# A nanobody on the helices of a GLPGLI family protein: worked substitutions

The target is a GLPGLI family protein, and the binder is a nanobody of 125 residues.

Target sequence: MLRGTLYYIFFSFVISTAFYSTVYGQTKLSIDDKLLQDSIYKSNKKKVLNFSMKEFDALFFEYFEKKNDASLIMTKPQFYNYTVQIATFSDRLAALYPEQKQVAEENKARWLSESYEDYLEYKASQKK

Starting binder sequence: QVQLVESGGGSVQAGGSLRLSCAASGQTSTIFKMGWFRQAPGKEREGVAALSTSSGRTYYADSVKGRFTVSLDNAKNTVYLQMNSLKPEDTALYYCAATSSFVIQLLVPSEYAYWGQGTQVTVSA

Predicted structure:
Amino acid sequence: MLRGTLYYIFFSFVISTAFYSTVYGQTKLSIDDKLLQDSIYKSNKKKVLNFSMKEFDALFFEYFEKKNDASLIMTKPQFYNYTVQIATFSDRLAALYPEQKQVAEENKARWLSESYEDYLEYKASQKK
Amino acid sequence: QVQLVESGGGSVQAGGSLRLSCAASGQTSTIFKMGWFRQAPGKEREGVAALSTSSGRTYYADSVKGRFTVSLDNAKNTVYLQMNSLKPEDTALYYCAATSSFVIQLLVPSEYAYWGQGTQVTVSA
């Protein structure tokens, strides 16, 4: 499962219908953005590492509802507030499901690598 | 090792209803999310609905919101898709899918590791 899941996640990122995000790829995070991410991490770390699955699901589903809402563009702080908390929860998932630890660590890195500029390009390409 | 078996497909007139079932078996304790996908002839497979197995939260594609309802019966390891107010454009092969807690997107087929064989839904005008 872990090997198959790893290939699926990597492969799906390459061939996803979010082609723009895949081709655009990894816009480097600015120093200011990394500092904002670090601030959000420090502010939320204790809370997120104690999330139940229900609390995490609420955050996770809310993010996708907002990301895919054509009438809404999140601000940079709002966007990173979601992605940094989701990334932080991956540490808890790794602890709870040791057999999936490597995939959790890779997903954490993917969540932290998505820049606000990547998000804006996604919104422009999706229109809805 | 998870097996998914869909049932409940069929033919119905526009405006009608169908209820699809997806029975999960095997190592189902690793499943964090389940979803319904569909593929019409000549089109790409698309996400219809997703459900968290831990909280019961749901998410729907805009094209089905308000008409379709996904639900889970944990005692039976079965997810359902209630489809109301069906339209001819809902005609498709419907798939149940399941995945671990590591999805990046809710309604993207490549995020799901386990798939059923599909059940046909045909909606006539």

Both chains are numbered sequentially, so binder positions don't follow an antibody scheme. Every structure and outcome here is a computer model's prediction; none has been tested in the laboratory.

The site is mostly helical. Target Phe56, Phe60, Phe61, Phe64, Leu93 and Trp111 give it an oily, aromatic character, while target Asp57, Glu65 and Arg110 add charge. In the starting model, binder Lys33 (first loop) lies against Phe60 and Phe61. In the second loop, Ser52, Ser54 and Ser55 hydrogen-bond to Asp57, Arg57 pairs with Glu65, and Tyr59 rests on Phe61 and Glu65. In the third loop, Phe102 meets Leu93 and Gln100, Val103 meets Phe60, and Leu106 nestles among Phe60, Phe61 and Phe64.

This starting design is the first incumbent, the design each variant must beat.

## 1. Serine 100 and isoleucine 104

What happens when the third loop takes serine 100 to aspartate and isoleucine 104 to valine?

The pair is predicted to be harmless, neither helping nor hurting, and the incumbent stays. Residue 100 grazes target Gln100 before and after. Residue 104 has only faint contact with Phe64, and valine adds an equally faint one with Phe60. Valine is oily like isoleucine, which probably explains the small effect.

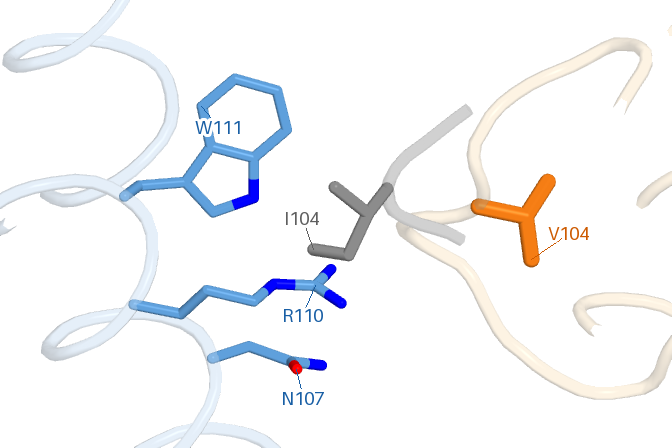
Isoleucine 104 to valine near target Asn107, Arg110 and Trp111, with the old side chain gray, the new one orange and the target's residues blue. Dashes in these pictures mark polar contacts in a single prediction; only those that persist from model to model count as bonds in the text.

## 2. Serine 100, phenylalanine 102 and serine 110

Serine 100 to aspartate returns, now with phenylalanine 102 to arginine and serine 110 to tyrosine. How does this variant compare?

It is a poorer predicted binder, so the incumbent stands. Phe102 had been lying against target Leu93 and Gln100, whereas Ser110 had no lasting contact. The variant's placement is too uncertain for its new contacts to be read. A charged arginine probably suits oily Leu93 less well than phenylalanine, but the three substitutions are not separated.

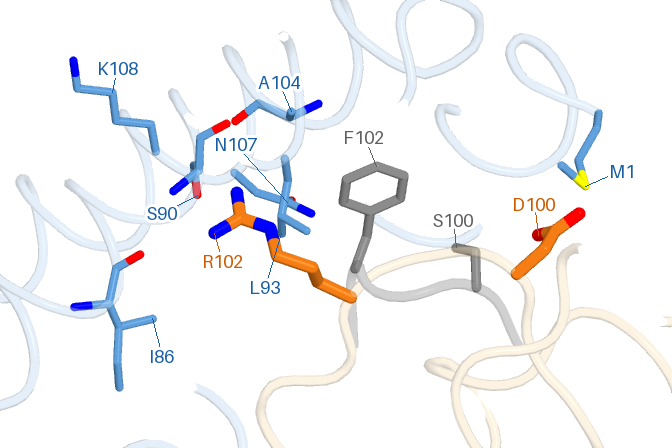
Phenylalanine 102 to arginine and serine 100 to aspartate, laid onto the earlier design's pose, near target Ile86, Leu93 and Asn107.

## 3. Lysine 33 and serine 101

Lysine 33 in the first loop becomes tyrosine, and serine 101 in the third becomes isoleucine. Does the interface gain or lose?

Computed binding goes up, and this variant becomes the incumbent. Tyr33 keeps the contact with target Phe60 and Phe61 and adds a hydrogen bond to Asp57. Ile101 now rests on Leu93, where serine only brushed Gln100. Elsewhere, binder Glu111 forms a salt bridge with target Arg110, while Arg57 loses its bridge to Glu65. An aromatic ring and an oily side chain plausibly fit this surface better, though the credit can't be divided.

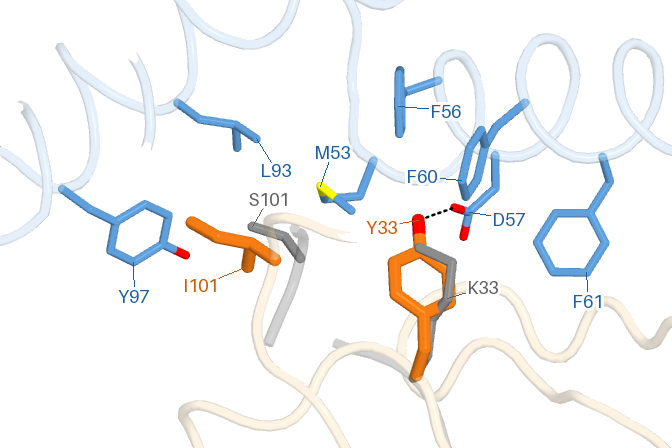
Lysine 33 to tyrosine and serine 101 to isoleucine near target Asp57, Phe60, Phe61 and Leu93.

## 4. Isoleucine 104 alone

Isoleucine 104 now touches target Asn107, Arg110 and Trp111. Does leucine do as well there?

Just about: the substitution is predicted to be harmless, and isoleucine stays in the incumbent. Leucine touches the same three residues, and binder Arg57 regains its salt bridge with Glu65. The two side chains are equal in size and similarly oily, which likely accounts for the tie.

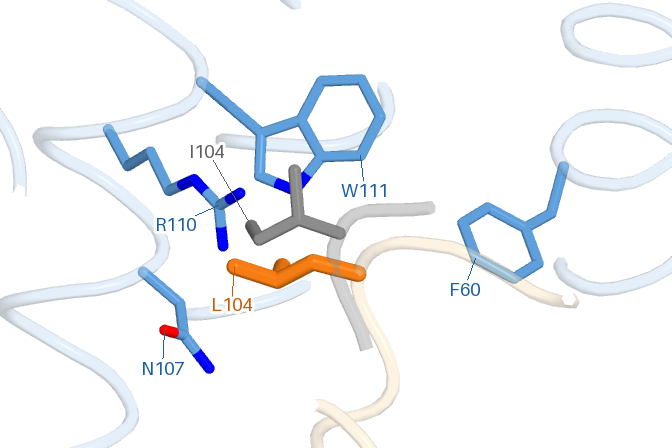
Isoleucine 104 to leucine near target Phe60, Asn107, Arg110 and Trp111.

## 5. Serine 55, valine 103 and glutamate 111

What follows from serine 55 to asparagine, valine 103 to isoleucine and glutamate 111 to glutamine, made together?

The modelled interaction gets much weaker, and the incumbent holds. It had Ser55 hydrogen-bonded to target Asp57, Val103 against Phe60 and Glu111 paired with Arg110. The variant has no reliable placement, so the fate of each contact is unknown. Glutamine has no charge with which to keep the salt bridge, a plausible part of the loss but not a proven one.

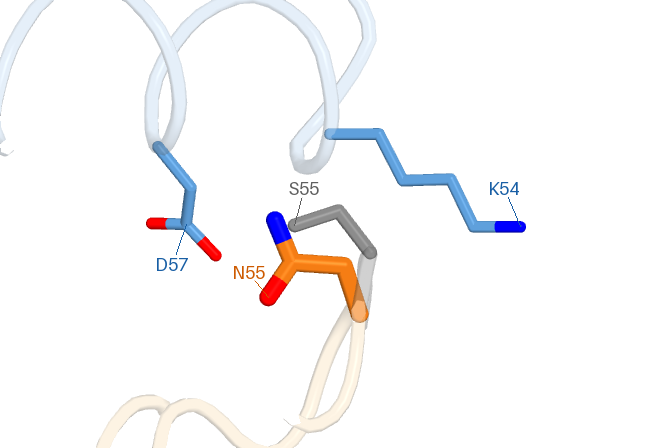
Serine 55 to asparagine near target Lys54 and Asp57.

## 6. Serines 54 and 55

Suppose serine 54 becomes glutamate while serine 55 becomes asparagine. Is the second loop improved?

No, this is a poorer predicted binder, and both serines remain. Asn55 keeps its contact and hydrogen bond with target Asp57. Glu54 still touches Met53 but loses the hydrogen bond to Asp57. Arg57 regains its bridge to Glu65 and Ile101 reaches Phe56, while Phe32 loses Tyr97. Placing a negative glutamate near negative Asp57 may be the cost.

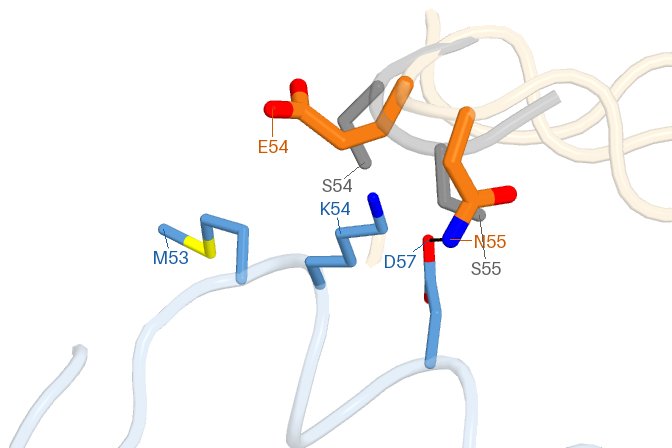
Serine 55 to asparagine and serine 54 to glutamate near target Met53, Lys54 and Asp57.

## 7. Tyrosine 33, serine 55 and glutamine 105

Tyrosine 33 to asparagine, serine 55 to proline and glutamine 105 to alanine: what do these three do across the loops?

Together they are predicted to be very harmful, and the incumbent is unchanged. Tyr33 had contacted target Phe60 and Phe61 and hydrogen-bonded to Asp57, as Ser55 also did; Gln105 only skimmed Phe64 and Lys67. The new pose can't be trusted in detail. Asparagine has no aromatic ring to offer the phenylalanines, a likely contributor, though the blame can't be assigned.

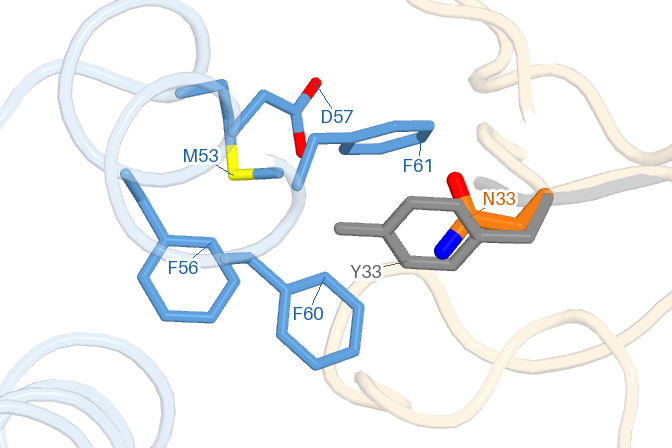
Tyrosine 33 to asparagine, laid onto the earlier design's pose, near target Asp57, Phe60 and Phe61.

## 8. Threonine 58, tyrosine 59 and leucine 106

How does the oily core respond to threonine 58 to tyrosine, tyrosine 59 to tryptophan and leucine 106 to asparagine?

Computed binding goes down sharply, and all three are dropped. Tyr58 loses even threonine's faint touch on target Phe61. Trp59 keeps Phe61 but gives up Phe64 and Glu65. Asn106 retains only a trace of contact with Phe64, where leucine had met Phe60, Phe61 and Phe64. Polar asparagine is a doubtful match for three phenylalanines, although the result belongs to the whole set.

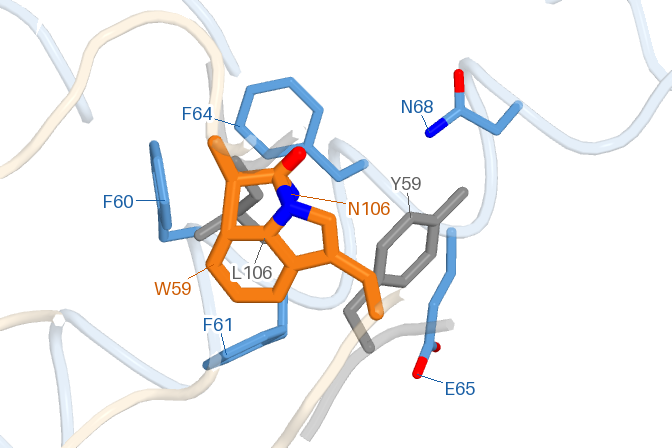
Tyrosine 59 to tryptophan and leucine 106 to asparagine near target Phe60, Phe61, Phe64 and Glu65.

## 9. Tyrosine 59, isoleucine 101 and glutamate 111

Here tyrosine 59 becomes leucine, isoleucine 101 becomes phenylalanine and glutamate 111 becomes asparagine. Can the interface absorb that?

The model says not: this is a far poorer predicted binder, and the incumbent survives. Leu59 is left with a light touch on target Phe61, having lost Phe64 and Glu65. Phe101 trades Leu93 for a weak contact with Gln100. Asn111 has no charge to pair with Arg110, which probably explains the missing salt bridge, if not the whole decline.

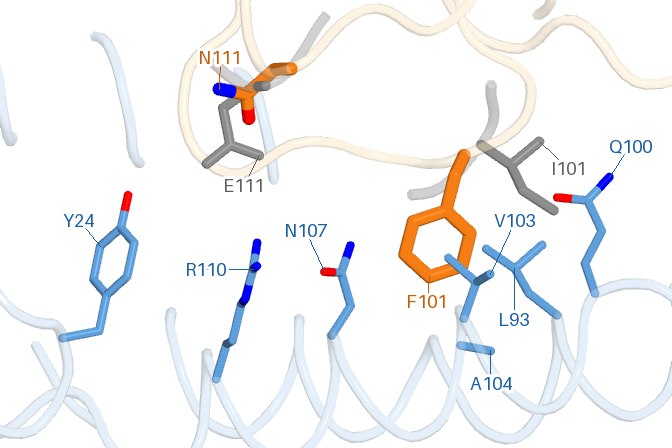
Isoleucine 101 to phenylalanine and glutamate 111 to asparagine near target Leu93, Gln100 and Arg110.

## 10. Tyrosine 33, isoleucine 101 and isoleucine 104

What if three contact side chains are cut back: tyrosine 33 to alanine, and isoleucines 101 and 104 to glycine?

The modelled interaction becomes far weaker, and the incumbent remains. At stake were Tyr33's contacts with target Asp57, Phe60 and Phe61, Ile101's with Leu93, and Ile104's with Asn107, Arg110 and Trp111. No dependable pose shows what replaces them. Loss of oily and aromatic bulk is a reasonable joint explanation.

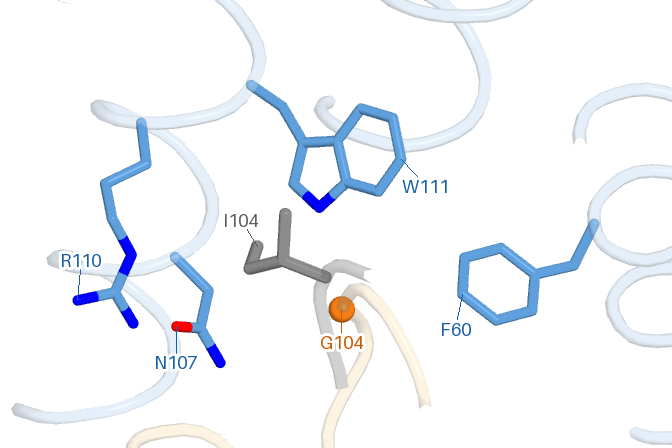
Isoleucine 104 to glycine near target Phe60, Asn107, Arg110 and Trp111.

## 11. Arginine 57 alone

Arginine 57 lies against target Asp57, Ala58 and Phe61. Is leucine an acceptable stand-in?

It is a better predicted binder, and leucine 57 joins the incumbent. The new side chain still meets Asp57 and Phe61, though not Ala58. Since this is a lone substitution, the gain is its own. An oily side chain may simply suit Phe61 better than a charged one; the contact list, slightly shorter than before, doesn't itself show why.

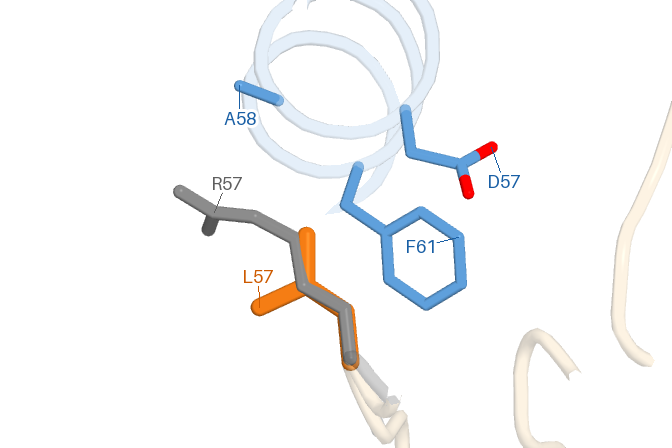
Arginine 57 to leucine near target Asp57, Ala58 and Phe61.

## 12. Serine 29, leucine 57 and isoleucine 104

Next come serine 29 to valine, leucine 57 to methionine and isoleucine 104 to leucine. Where does this combination land?

Computed binding goes up, and all three are carried forward. Val29 gains target Gln100, Met57 adds Ala58 to Asp57 and Phe61, and Leu104 adds Glu114 to Arg110 and Trp111. The whole pose also shifts: Thr30 reaches Tyr97, Phe32 reaches Leu93, and Phe102 swaps Gln100 for Phe56, while Ser54 loses its bond to Asp57 and Ile101 leaves Leu93. More oily contact may help, but with so much moving, no single substitution earns the credit.

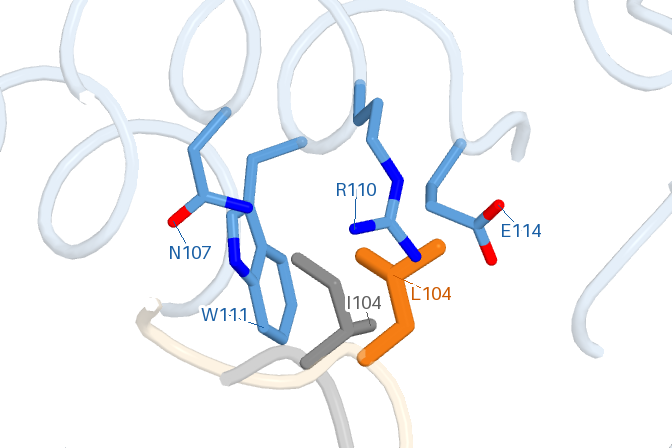
Isoleucine 104 to leucine near target Asn107, Arg110, Trp111 and Glu114.

## 13. Threonine 30, tyrosine 33 and leucine 104

Threonine 30 to tryptophan is joined by two reversions, tyrosine 33 to lysine and leucine 104 to isoleucine. What is the effect?

The trio is predicted to be severely harmful, so the incumbent keeps its place. Thr30 had touched target Tyr97 and hydrogen-bonded to Gln100, and Tyr33 had engaged Asp57, Phe60 and Phe61. The variant's pose is unreliable. Bulky tryptophan may not fit where small threonine did, but the contacts can't confirm it.

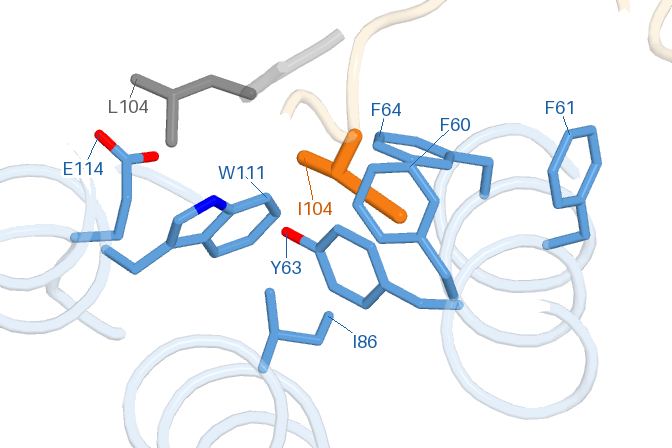
Leucine 104 to isoleucine, laid onto the earlier design's pose, near target Phe60, Phe64, Trp111 and Glu114.

## 14. Serine 55, leucine 104 and glutamine 105

Serine 55 to threonine, leucine 104 to glycine, glutamine 105 to leucine: does the trade pay?

It doesn't; the variant is a far poorer predicted binder and is set aside. Thr55 keeps target Lys54 and Asp57 and even adds Met53. Leu105 exchanges Tyr122 for Phe64 and Lys67. Gly104, however, leaves only traces of contact with Phe64, Arg110 and Trp111, and Val103 loses Phe60. Glycine's lack of a side chain is the likeliest weakness, though not an isolated one.

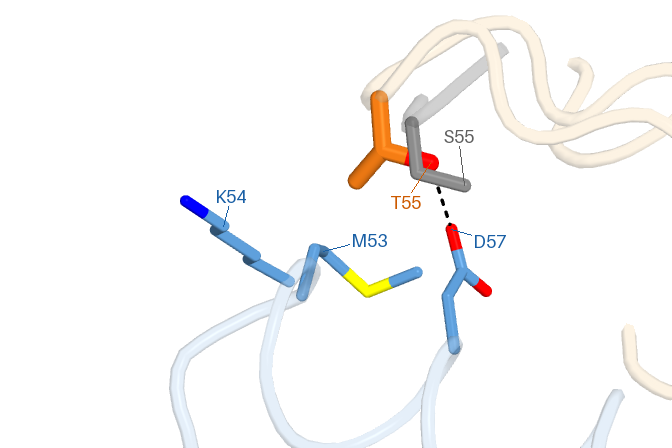
Serine 55 to threonine near target Met53, Lys54 and Asp57.

## 15. Phenylalanine 32, serine 52 and leucine 106

One substitution falls in each loop: phenylalanine 32 to leucine, serine 52 to asparagine and leucine 106 to histidine. Does the binder tolerate them?

The modelled interaction gets much weaker, leaving the incumbent in place. Phe32 had met target Met53, Leu93 and Tyr97; Ser52 had bonded to Asp57 and touched Phe61; Leu106 had sat on Phe61 and Phe64. What replaces these contacts is unclear. Histidine is more polar than leucine, a possible mismatch with the phenylalanines.

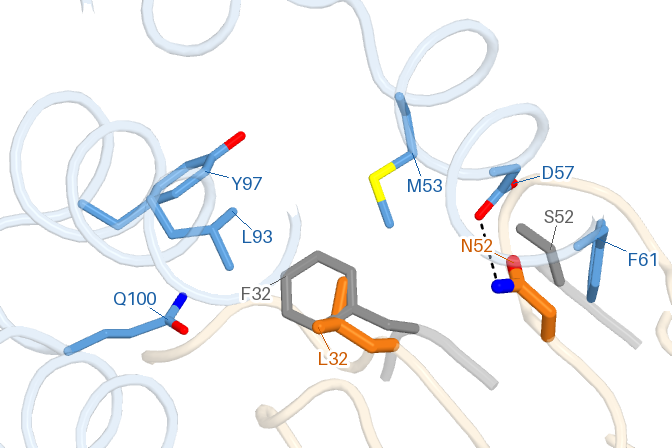
Phenylalanine 32 to leucine and serine 52 to asparagine near target Met53, Asp57, Leu93 and Tyr97.

## 16. Serines 54 and 55 again

With serine 54 to aspartate and serine 55 to arginine, the second loop gains two opposite charges. Is that useful beside target Asp57?

The pair is predicted to be strongly harmful, and the serines stay. Arg55 does form a salt bridge with Asp57, but Asp54 loses its contact with Met53. Ile101 gains Leu93 and Val103, and Phe102 gains Ile86, yet Met57 loses Ala58 and Phe102's backbone loses its hydrogen bond to Trp111. Repulsion between Asp54 and Asp57 is possible; the contacts alone don't explain so large a drop.

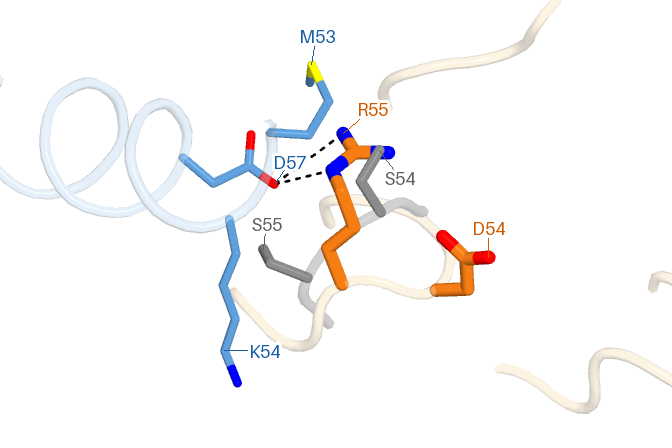
Serine 55 to arginine and serine 54 to aspartate near target Met53, Lys54 and Asp57.

## 17. Phenylalanine 102, valine 103 and proline 109

Finally for the third loop, phenylalanine 102 becomes valine, valine 103 methionine and proline 109 serine. Better or worse?

This is a better predicted binder, and it replaces the incumbent. Val102 keeps target Phe56 and Phe60 and gains Trp111, while giving up Phe89 and Leu93; its backbone still hydrogen-bonds to Asn107 and Trp111. Met103 makes only light contact with Phe60, Phe64 and Trp111, residue 109 touches nothing lasting, and Leu106 regains Phe60. Valine remains oily, which may be why position 102 tolerates the smaller side chain. The source of the gain is not isolated.

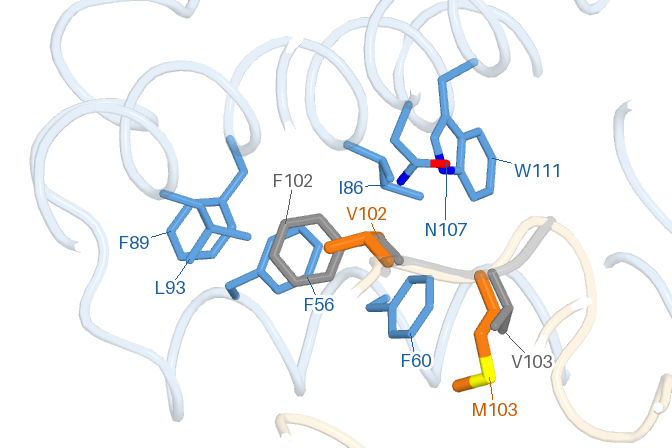
Phenylalanine 102 to valine and valine 103 to methionine near target Phe56, Phe60, Leu93 and Trp111.

## The design that stands at the end

The last variant is the overall best, and it is a far better predicted binder than the starting design.

Final binder sequence: QVQLVESGGGSVQAGGSLRLSCAASGQTVTIFYMGWFRQAPGKEREGVAALSTSSGMTYYADSVKGRFTVSLDNAKNTVYLQMNSLKPEDTALYYCAATSIVMLQLLVSSEYAYWGQGTQVTVSA

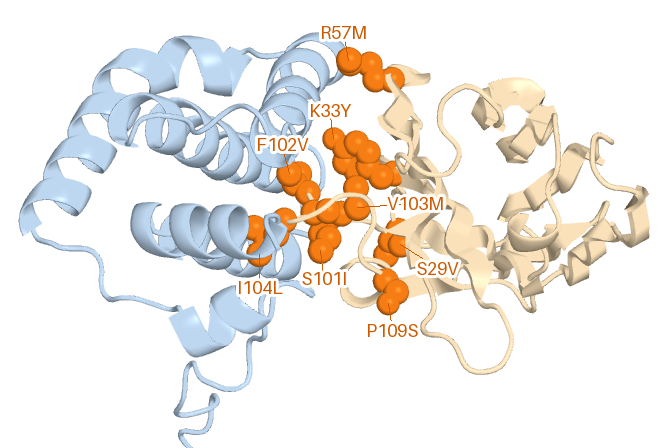
The whole final complex, with the target pale blue, the binder pale orange and the side chains that differ from the start shown as orange spheres.

## What this target wants from a binder

The predictions favor oily and aromatic side chains over the target's phenylalanines. Tyrosine at 33 and 59 and leucine at 106 carry much of this contact, and the replacements tried in their place all sit in much poorer variants, though always in company. Position 57 gives the clearest lesson: leucine alone beats arginine, and methionine also serves in a better design.

Position 104 wants an oily side chain near Arg110 and Trp111. Leucine and isoleucine tie when compared directly, while glycine appears only in failing sets. Position 102 accepts phenylalanine or valine; arginine appears only in a poorer variant. Phenylalanine 32 looks useful, on thinner evidence.

Around Asp57, the small serines at 52, 54 and 55 are the safer choice. Both variants with an acid at 54 do worse, and a salt bridge from arginine 55 doesn't rescue one of them. Glutamate at 111 suits Arg110, and both variants that remove its charge fall far behind, again alongside other changes.

So the predictions favor keeping the oily core, matching charge at Arg110, and avoiding glycine or polar groups at the core and acids beside Asp57.